Mutating an antibody Fv against a Bacillota HMA domain

The target is an HMA domain-containing protein from Bacillota: MCECCTPKEHLGHLHVSGVSEADLEKLNEVVSSLPGVFRATLADHGESEAVVLFDKRVVSPERIREALAGKGYKVS

The starting Fv, numbered sequentially along each chain: VH: QVQLQQSAAELARPGASVKMSCKASGYTFTKYIMHWIKQRPGQGLEWIGYIDPKVGYKEYNQKFRDKTTLTADKSSSTAYMQLSSLTSEDSAVYYCARDDNEILLLDYWGQGTLVTVSA VL: QAVVTQESALTTSPGETVTLTCRSSTGPVAGGMIANWVQEKPDHLFTGLIGGTDERLPGVPARFSGSLIGDKAALTITGAQTEDEAIYFCALVIPGGEVFGGGTKLTVL

A model of the two together, with the target as the first chain:
């Protein structure tokens, strides 16, 4: 539900900056190798932002940030 | 008034291919992932795959990877699925469904396209 | 690979609370799966209800809720209504795809 509500207990959303339309395929290749990550999509609001959807019970956002930073992505 | 309008029923022979369409209206086509789902008569649902229509990125269920081709035409707001090398196992109703992008839910579905494969 | 199992059929009455369940052959749903629930009404009319395991889509009546119960995902209808008579599918989202259950036919008499 809620675009502005309390974060969900199970499904996590991690925002990645600097992702253009051309970069989305590469981003999905990177995240598909991480346990607990479902996929990345472009965010509704930002032209250069993607959202990585993941299982909070399996992987921490810190671990995802580390993997993406190692590949040169900027993650909030 | 999100609508997904699917193409008409197909009657095909074994070994042929069919290509069906899913025309989206009432929302910005390129902002949402489109999924495809198979339902055999009296059976459950099988997830086939999805396409991100903005960039053409695709994911397939491994079972359907050699059977299906997903494409999208941004200018007509239409997603397509082609089934190749048809067999009787491909006789089913096929749905397109929009991903809501927030909670991994298929929120709106097309009315389905019936494919009948008979010799 | 995974088999997702739902009750084949359940019967309830208007005003009753009914719970539909969704089980994976590969392990507990809490162990890396996200549950979705969709409703099929006659003539192939599908509508999304619950995603993210427990998140109701805007516009879906508040009587529908999603949860985890033990190893399973659950859809609970609190105060069932006659228009809730339908087939309910769960889908379990896993990395790289999702798997649908066989559907539960809910009868409201």
């Amino acid at each position: 539900m809620c675009e502005c509500c309390t974060p969900k207990e199970h499904l996590g959303h991690l925002h990645v900056s600097g992702v253009s339309e051309a970069d989305l395929e590469k981003l999905n290749e990177v995240v598909s190798s991480l346990p607990g990550v479902f996929r990345a999509t472009l965010a509704d609001h930002g032209e250069s932002e993607a959202v990585v959807l993941f299982d909070k019970r399996v992987v921490s956002p810190e671990r995802i940030r580390e993997a993406l930073a190692g590949k040169g992505y900027k993650v909030s | 008034q999100v609508q997904l309008q699917q193409s008409a029923a197909e009657l095909a022979r074994p070994g042929a291919s069919v290509k069906m369409s899913c025309k989206a209206s009432g929302y910005t086509f390129t902002k949402y992932i489109m999924h495809w789902i198979k339902q055999r008569p009296g059976q459950g649902l099988e997830w086939i795959g999805y396409i991100d229509p903005k960039v053409g990125y695709k994911e397939y269920n491994q079972k359907f990877r050699d059977k299906t081709t997903l494409t999208a035409d941004k200018s007509s707001s239409t997603a397509y699925m082609q089934l190749s090398s048809l067999t009787s196992e491909d006789s089913a109703v096929y749905y397109c469904a929009r991903d809501d992008n927030e909670i991994l839910l298929l929120d709106y579905w097309g009315q389905g396209t019936l494919v009948t494969v008979s010799a | 690979q995974a088999v997702v199992t739902q009750e084949s059929a359940l019967t309830t009455s208007p005003g009753e609370t009914v719970t539909l369940t969704c089980r994976s052959s590969t392990g507990p749903v809490a162990g890396g799966m996200i549950a979705n629930w969709v409703q099929e009404k006659p003539d192939h009319l599908f509508t999304g209800l619950i995603g993210g395991t427990d998140e109701r889509l805007p516009g879906v009546p508040a009587r529908f809720s999603g949860s985890l119960i033990g190893d399973k995902a659950a859809l609970t209808i609190t105060g069932a209504q006659t228009e809730d008579e339908a087939i309910y599918f769960c889908a379990l989202v896993i990395p790289g795809g999702e798997v649908f259950g066989g559907g539960t036919k809910l009868t409201v008499l």

All structures and binding changes here were computed, and none was observed experimentally.

The first variant combined heavy D99→P in CDR-H3 with light I94→L in CDR-L3. Heavy D99 formed a salt bridge with R39 on a target strand, while light I94 only grazed target F38. The pair was predicted to diminish affinity, so the starting Fv remained the working design. The leucine still only grazed F38, and the proline made no lasting contact. Leaving the arginine without its charge partner was the likeliest cause, though neither mutation was tested alone.

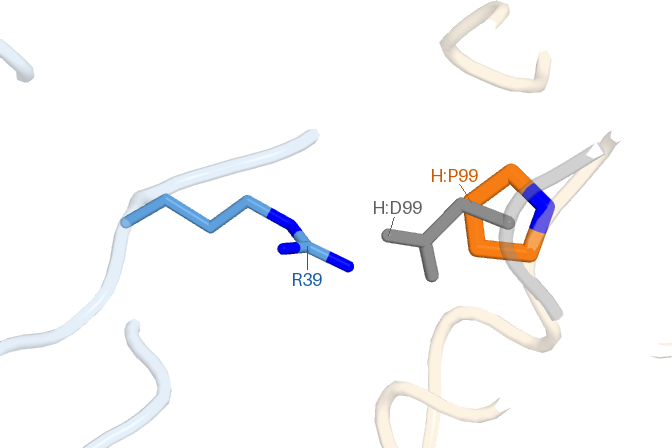
Heavy D99→P beside target R39, with the old side chain in gray, the new one in orange and target residues in blue. Dashes in these pictures mark polar contacts in a single prediction; only those that persist from model to model count as bonds in the text.

Next came light I34→L in CDR-L1 and light P95→L in CDR-L3. The isoleucine lay against target H10, L11 and F38, and the proline against target V37. Once both were made, predicted binding was about the same, and neither was kept. Light L34 held L11 and F38 but not H10, light L95 shifted to target S32, and light D54 came near the like-charged target E9. The hydrophobic patch apparently tolerated a similar aliphatic side chain.

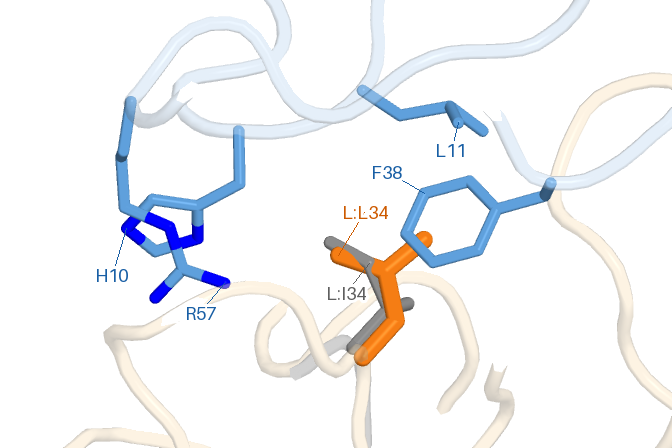
Light I34→L with target H10, L11, F38 and R57.

Heavy I33→A in CDR-H1 was paired with heavy E102→R in CDR-H3. The isoleucine rested on target R39 and T41, and the glutamate had a backbone hydrogen bond to target H13. The computed verdict was tighter binding, and this became the working design. The alanine made no persistent contact, the arginine kept the H13 bond, and heavy D52 gained a hydrogen bond to T41. Removing bulk may have let D52 approach, or a positive charge may have suited this acidic target.

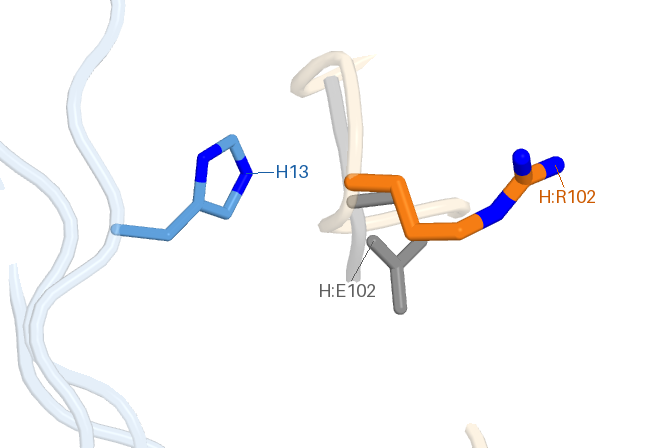
Heavy E102→R with target H13.

Another variant carried heavy H35→Q in CDR-H1 and heavy Y50→E in CDR-H2. The histidine brushed target R39, and the tyrosine packed against it. Introducing these gave looser modelled binding, so both were dropped. The glutamine still brushed R39, the glutamate formed a salt bridge with it, and heavy V55 reached target L24. However, heavy L104 lost target F38 and light P95 lost target V37. An extra charge pair probably could not repay the loss of aromatic and hydrophobic packing.

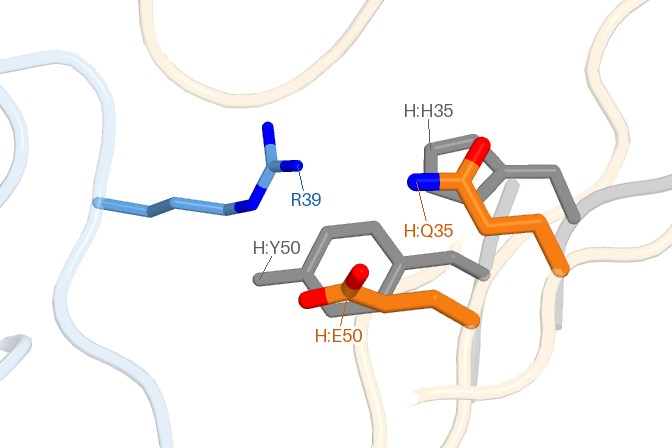
Heavy Y50→E and H35→Q around target R39.

Heavy V55→A shortened a CDR-H2 residue that touched target E21, on a helix, and L42, in a loop. It was predicted to enhance affinity and was carried forward. The alanine kept both contacts and added target L24, while heavy K74 in the framework gained a salt bridge with E21. The smaller side chain plausibly let CDR-H2 settle closer to the helix.

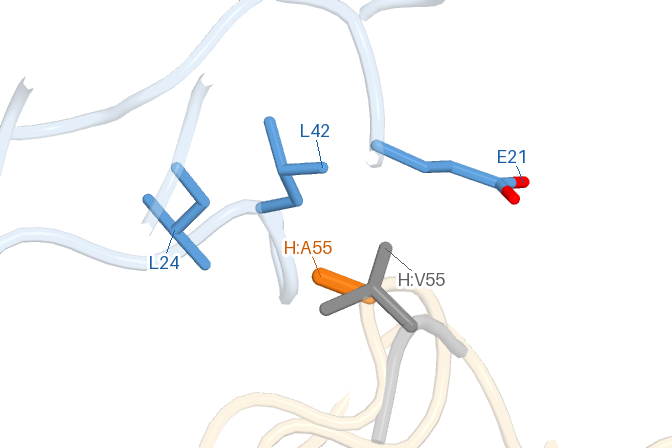
Heavy V55→A with target E21, L24 and L42.

Heavy K58→T changed a CDR-H2 residue with no regular target contact. With it in place, the modelled interaction was essentially preserved, and the working design kept its lysine. The threonine also stayed clear of the target, which would explain the indifference. Elsewhere, light L68 picked up target P7 and light I34 lost target H10.

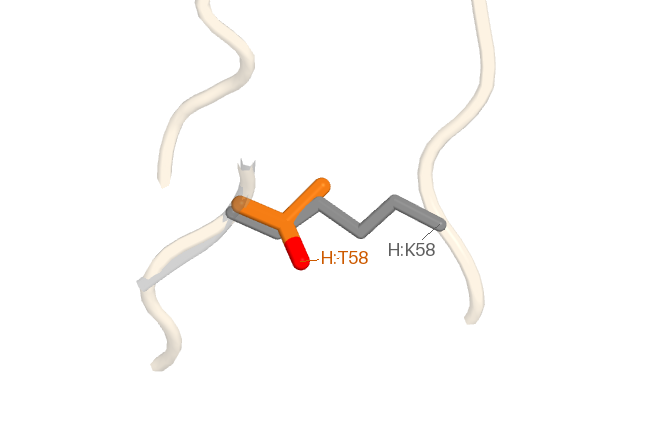
Heavy K58→T, with no target residue close enough to draw.

Heavy K31→S and heavy A33→P were then made together in CDR-H1. The lysine skimmed target D44, and the alanine had no stable contact. The prediction was a tighter binder, and both joined the working design. The serine formed backbone-to-backbone hydrogen bonds with target D44 and H45, packed on H45 and hydrogen-bonded to the G46 backbone. The proline sat against target T41 and A43, and heavy Y32 reached H45. Heavy D52 traded its T41 bond for one to the A43 backbone, while heavy K54 left target E21. Proline may have stiffened CDR-H1 in a shape matching this target loop, but the credit belonged to the pair.

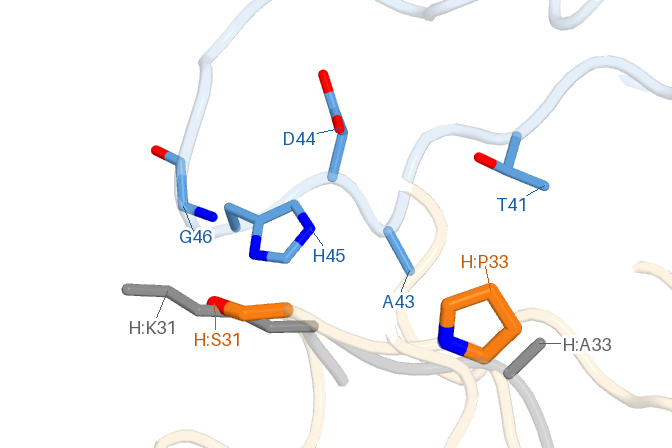
Heavy K31→S and A33→P with target T41, A43, D44, H45 and G46.

In CDR-L1, light V29→L accompanied light I34→W. The valine had only marginal contact with target R57, and the isoleucine covered target H10, L11 and F38. Putting both in gave much looser predicted binding, and they were discarded. The leucine lost touch with the target. The tryptophan kept the old contacts and added target D55, and light D54 and E55 gained hydrogen bonds to target H10 and E9. Yet heavy S31 lost its backbone pairing with target D44 and H45. The bulky ring may have tilted the Fv away from that loop.

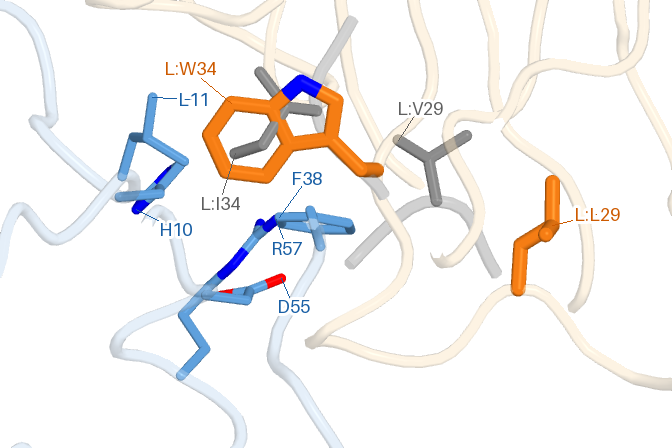
Light I34→W and V29→L with target H10, L11, F38, D55 and R57.

Heavy S31→D was tried with heavy K54→R in CDR-H2. The serine gripped the target's D44 to G46 loop, while the lysine lay on target L42 and A43 and hydrogen-bonded to the E47 backbone. In the model these left affinity intact, and neither was adopted. Both new residues reproduced the old contacts, and the aspartate also packed on G46, though heavy A55 lost L42. Backbone pairing presumably depended little on this side-chain swap.

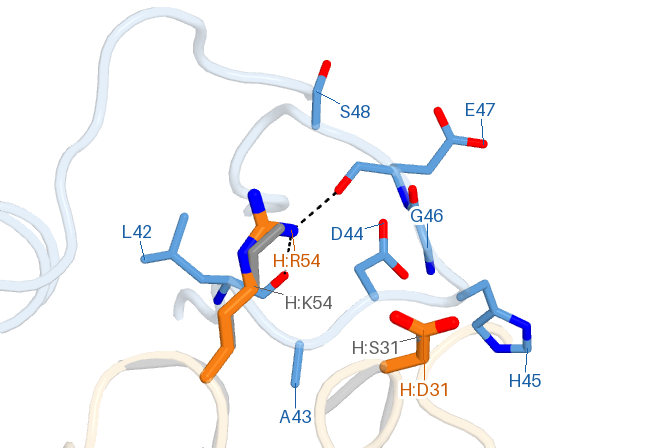
Heavy S31→D and K54→R beside target L42 through S48.

Heavy A55→G and heavy Y57→R both altered CDR-H2. The alanine contacted target E21, L24 and L42, and the tyrosine lay along the helix at target L24, E25 and N28. Once they were made, the computed interaction was severely undermined, so the working design stood. The arginine kept L24 and N28 and formed a salt bridge with E25, but the glycine barely reached E21. Heavy S31 also lost its pairing with target D44 and H45. Added flexibility, the missing methyl group or the missing ring could each have unseated the heavy chain.

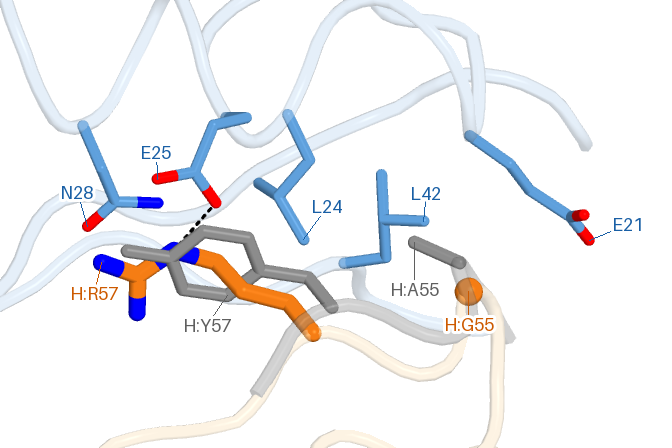
Heavy Y57→R and A55→G with target E21, L24, E25, N28 and L42.

Light G31→S in CDR-L1 came with light V93→E in CDR-L3. The glycine had no consistent contact, and the valine packed against target F38. This variant was predicted to be the looser binder and was set aside. The serine grazed target V58, and the glutamate kept F38 while forming a salt bridge with target R39. Heavy S31, meanwhile, lost its hold on target H45 and G46. Burying a charge beside the phenylalanine may have cost more than the bridge returned.

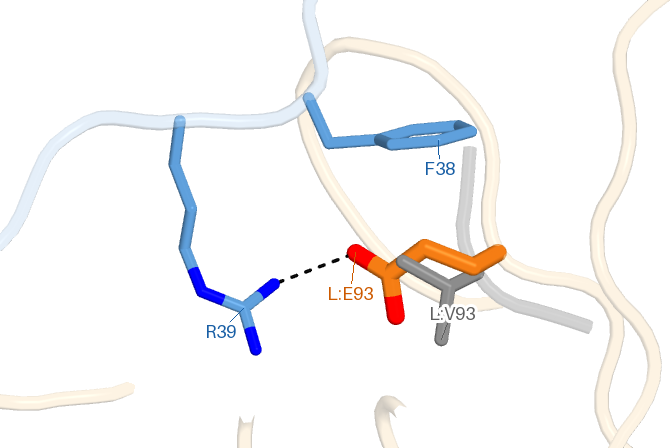
Light V93→E with target F38 and R39.

Light I34→T and light V93→D replaced the isoleucine on target H10, L11 and F38 and the valine on F38. Introducing them gave weaker predicted binding, and neither was retained. Each new residue touched only F38. Light P95 lost target V37, heavy K54 lost target A43, and heavy N101 lost a hydrogen bond to target H45. Polar side chains were probably poor cover for this greasy patch.

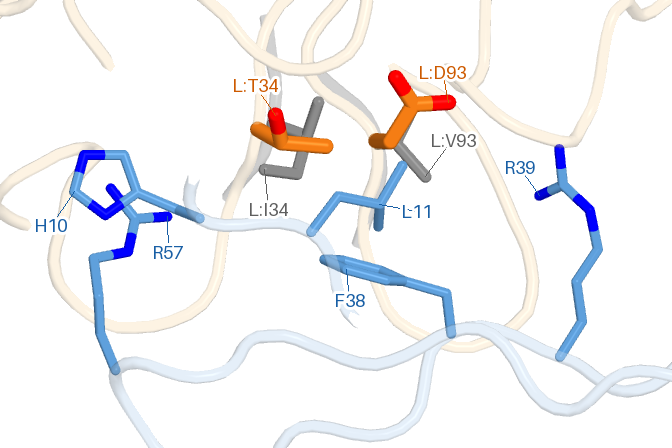
Light I34→T and V93→D with target H10, L11, F38, R39 and R57.

Light A30→Y enlarged a CDR-L1 residue that just reached R57 in a target loop. It seemed to leave predicted affinity unchanged and was not carried forward. The tyrosine made a backbone hydrogen bond to R57 and light L68 met target P7, while heavy A55 lost target L42 and heavy N101 lost target L53. The gains and losses may have cancelled.

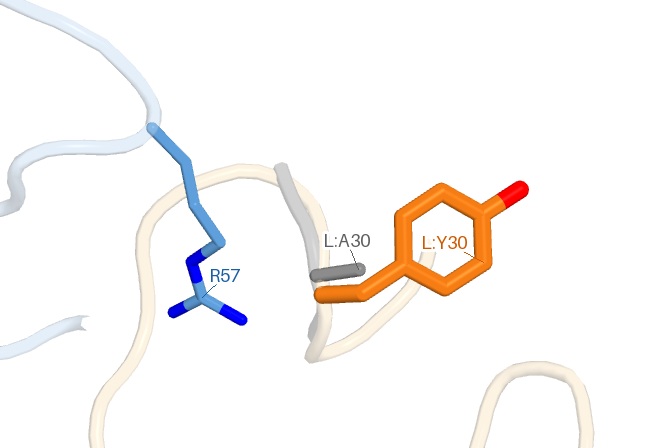
Light A30→Y with target R57.

Heavy K54→P replaced the lysine that lay on target L42 and A43 and bonded to the E47 backbone. After this mutation, modelled binding was about as before, so the lysine stayed. The proline kept the packing without the hydrogen bond, and heavy D52 and A55 lost some packing on the same loop. The E47 bond therefore looked dispensable.

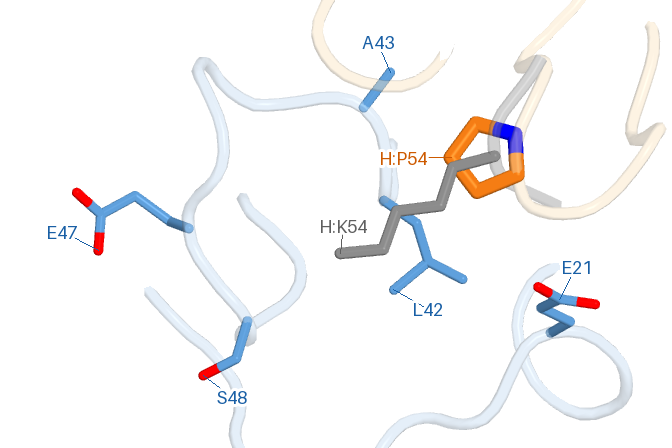
Heavy K54→P with target E21, L42, A43, E47 and S48.

Heavy S31→Y put a ring in place of the serine bound to target D44, H45 and G46. The computed result was on par with the working design, which was left as it was. The tyrosine kept the backbone pairing with D44 and H45 and packed on H45 and G46. The hydrogen bonds to the G46 and E47 backbones disappeared, as did heavy A55's contact with target L42. As with aspartate, the main chain appeared to do the important work.

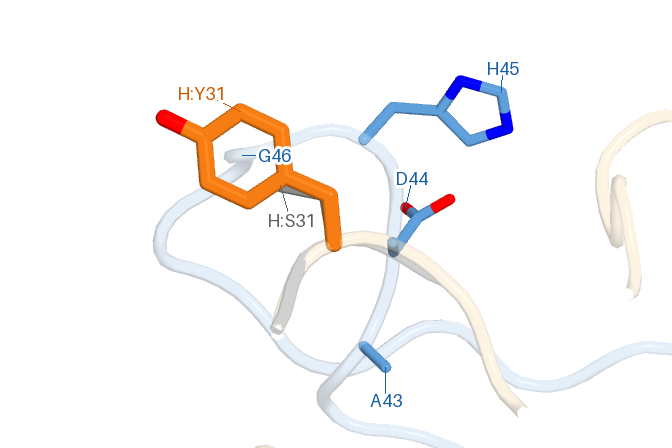
Heavy S31→Y with target A43, D44, H45 and G46.

The best design carried heavy K31→S, I33→P (by way of alanine), V55→A and E102→R, with the light chain unchanged. It was predicted to bind far better than the start, with a confidently modelled interface.

Its sequence: VH: QVQLQQSAAELARPGASVKMSCKASGYTFTSYPMHWIKQRPGQGLEWIGYIDPKAGYKEYNQKFRDKTTLTADKSSSTAYMQLSSLTSEDSAVYYCARDDNRILLLDYWGQGTLVTVSA VL: QAVVTQESALTTSPGETVTLTCRSSTGPVAGGMIANWVQEKPDHLFTGLIGGTDERLPGVPARFSGSLIGDKAALTITGAQTEDEAIYFCALVIPGGEVFGGGTKLTVL

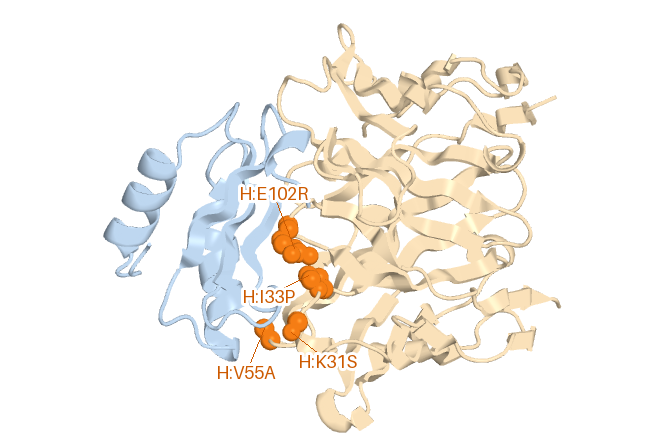
The final complex, with the target in pale blue, the binder in pale orange and the mutated side chains as orange spheres.

Overall, the predictions favored a close fit to the target's T41 to G46 stretch. That meant proline at heavy 33 and backbone pairing from heavy 31, where serine, aspartate and tyrosine all served, with heavy D52 and CDR-H3 residues N101 and R102 adding hydrogen bonds. Against the target helix, they favored alanine at heavy 55 alongside tyrosine at heavy 57. Target R39 was best served by heavy D99 for charge and heavy Y50 for packing. The target's L11 and F38 patch suited medium-sized aliphatic residues at light 34, light 93 and heavy 104. Heavy 54, heavy 58 and light 30 tolerated the changes tried.

The predictions disfavored variants with a very bulky or polar residue at light 34, an acid at light 93, or glycine and arginine together at heavy 55 and 57, though all of these came from paired mutations. Variants that traded a packing residue for a salt bridge were consistently predicted to bind less well, and both of the largest losses coincided with broken backbone pairing to target D44 and H45.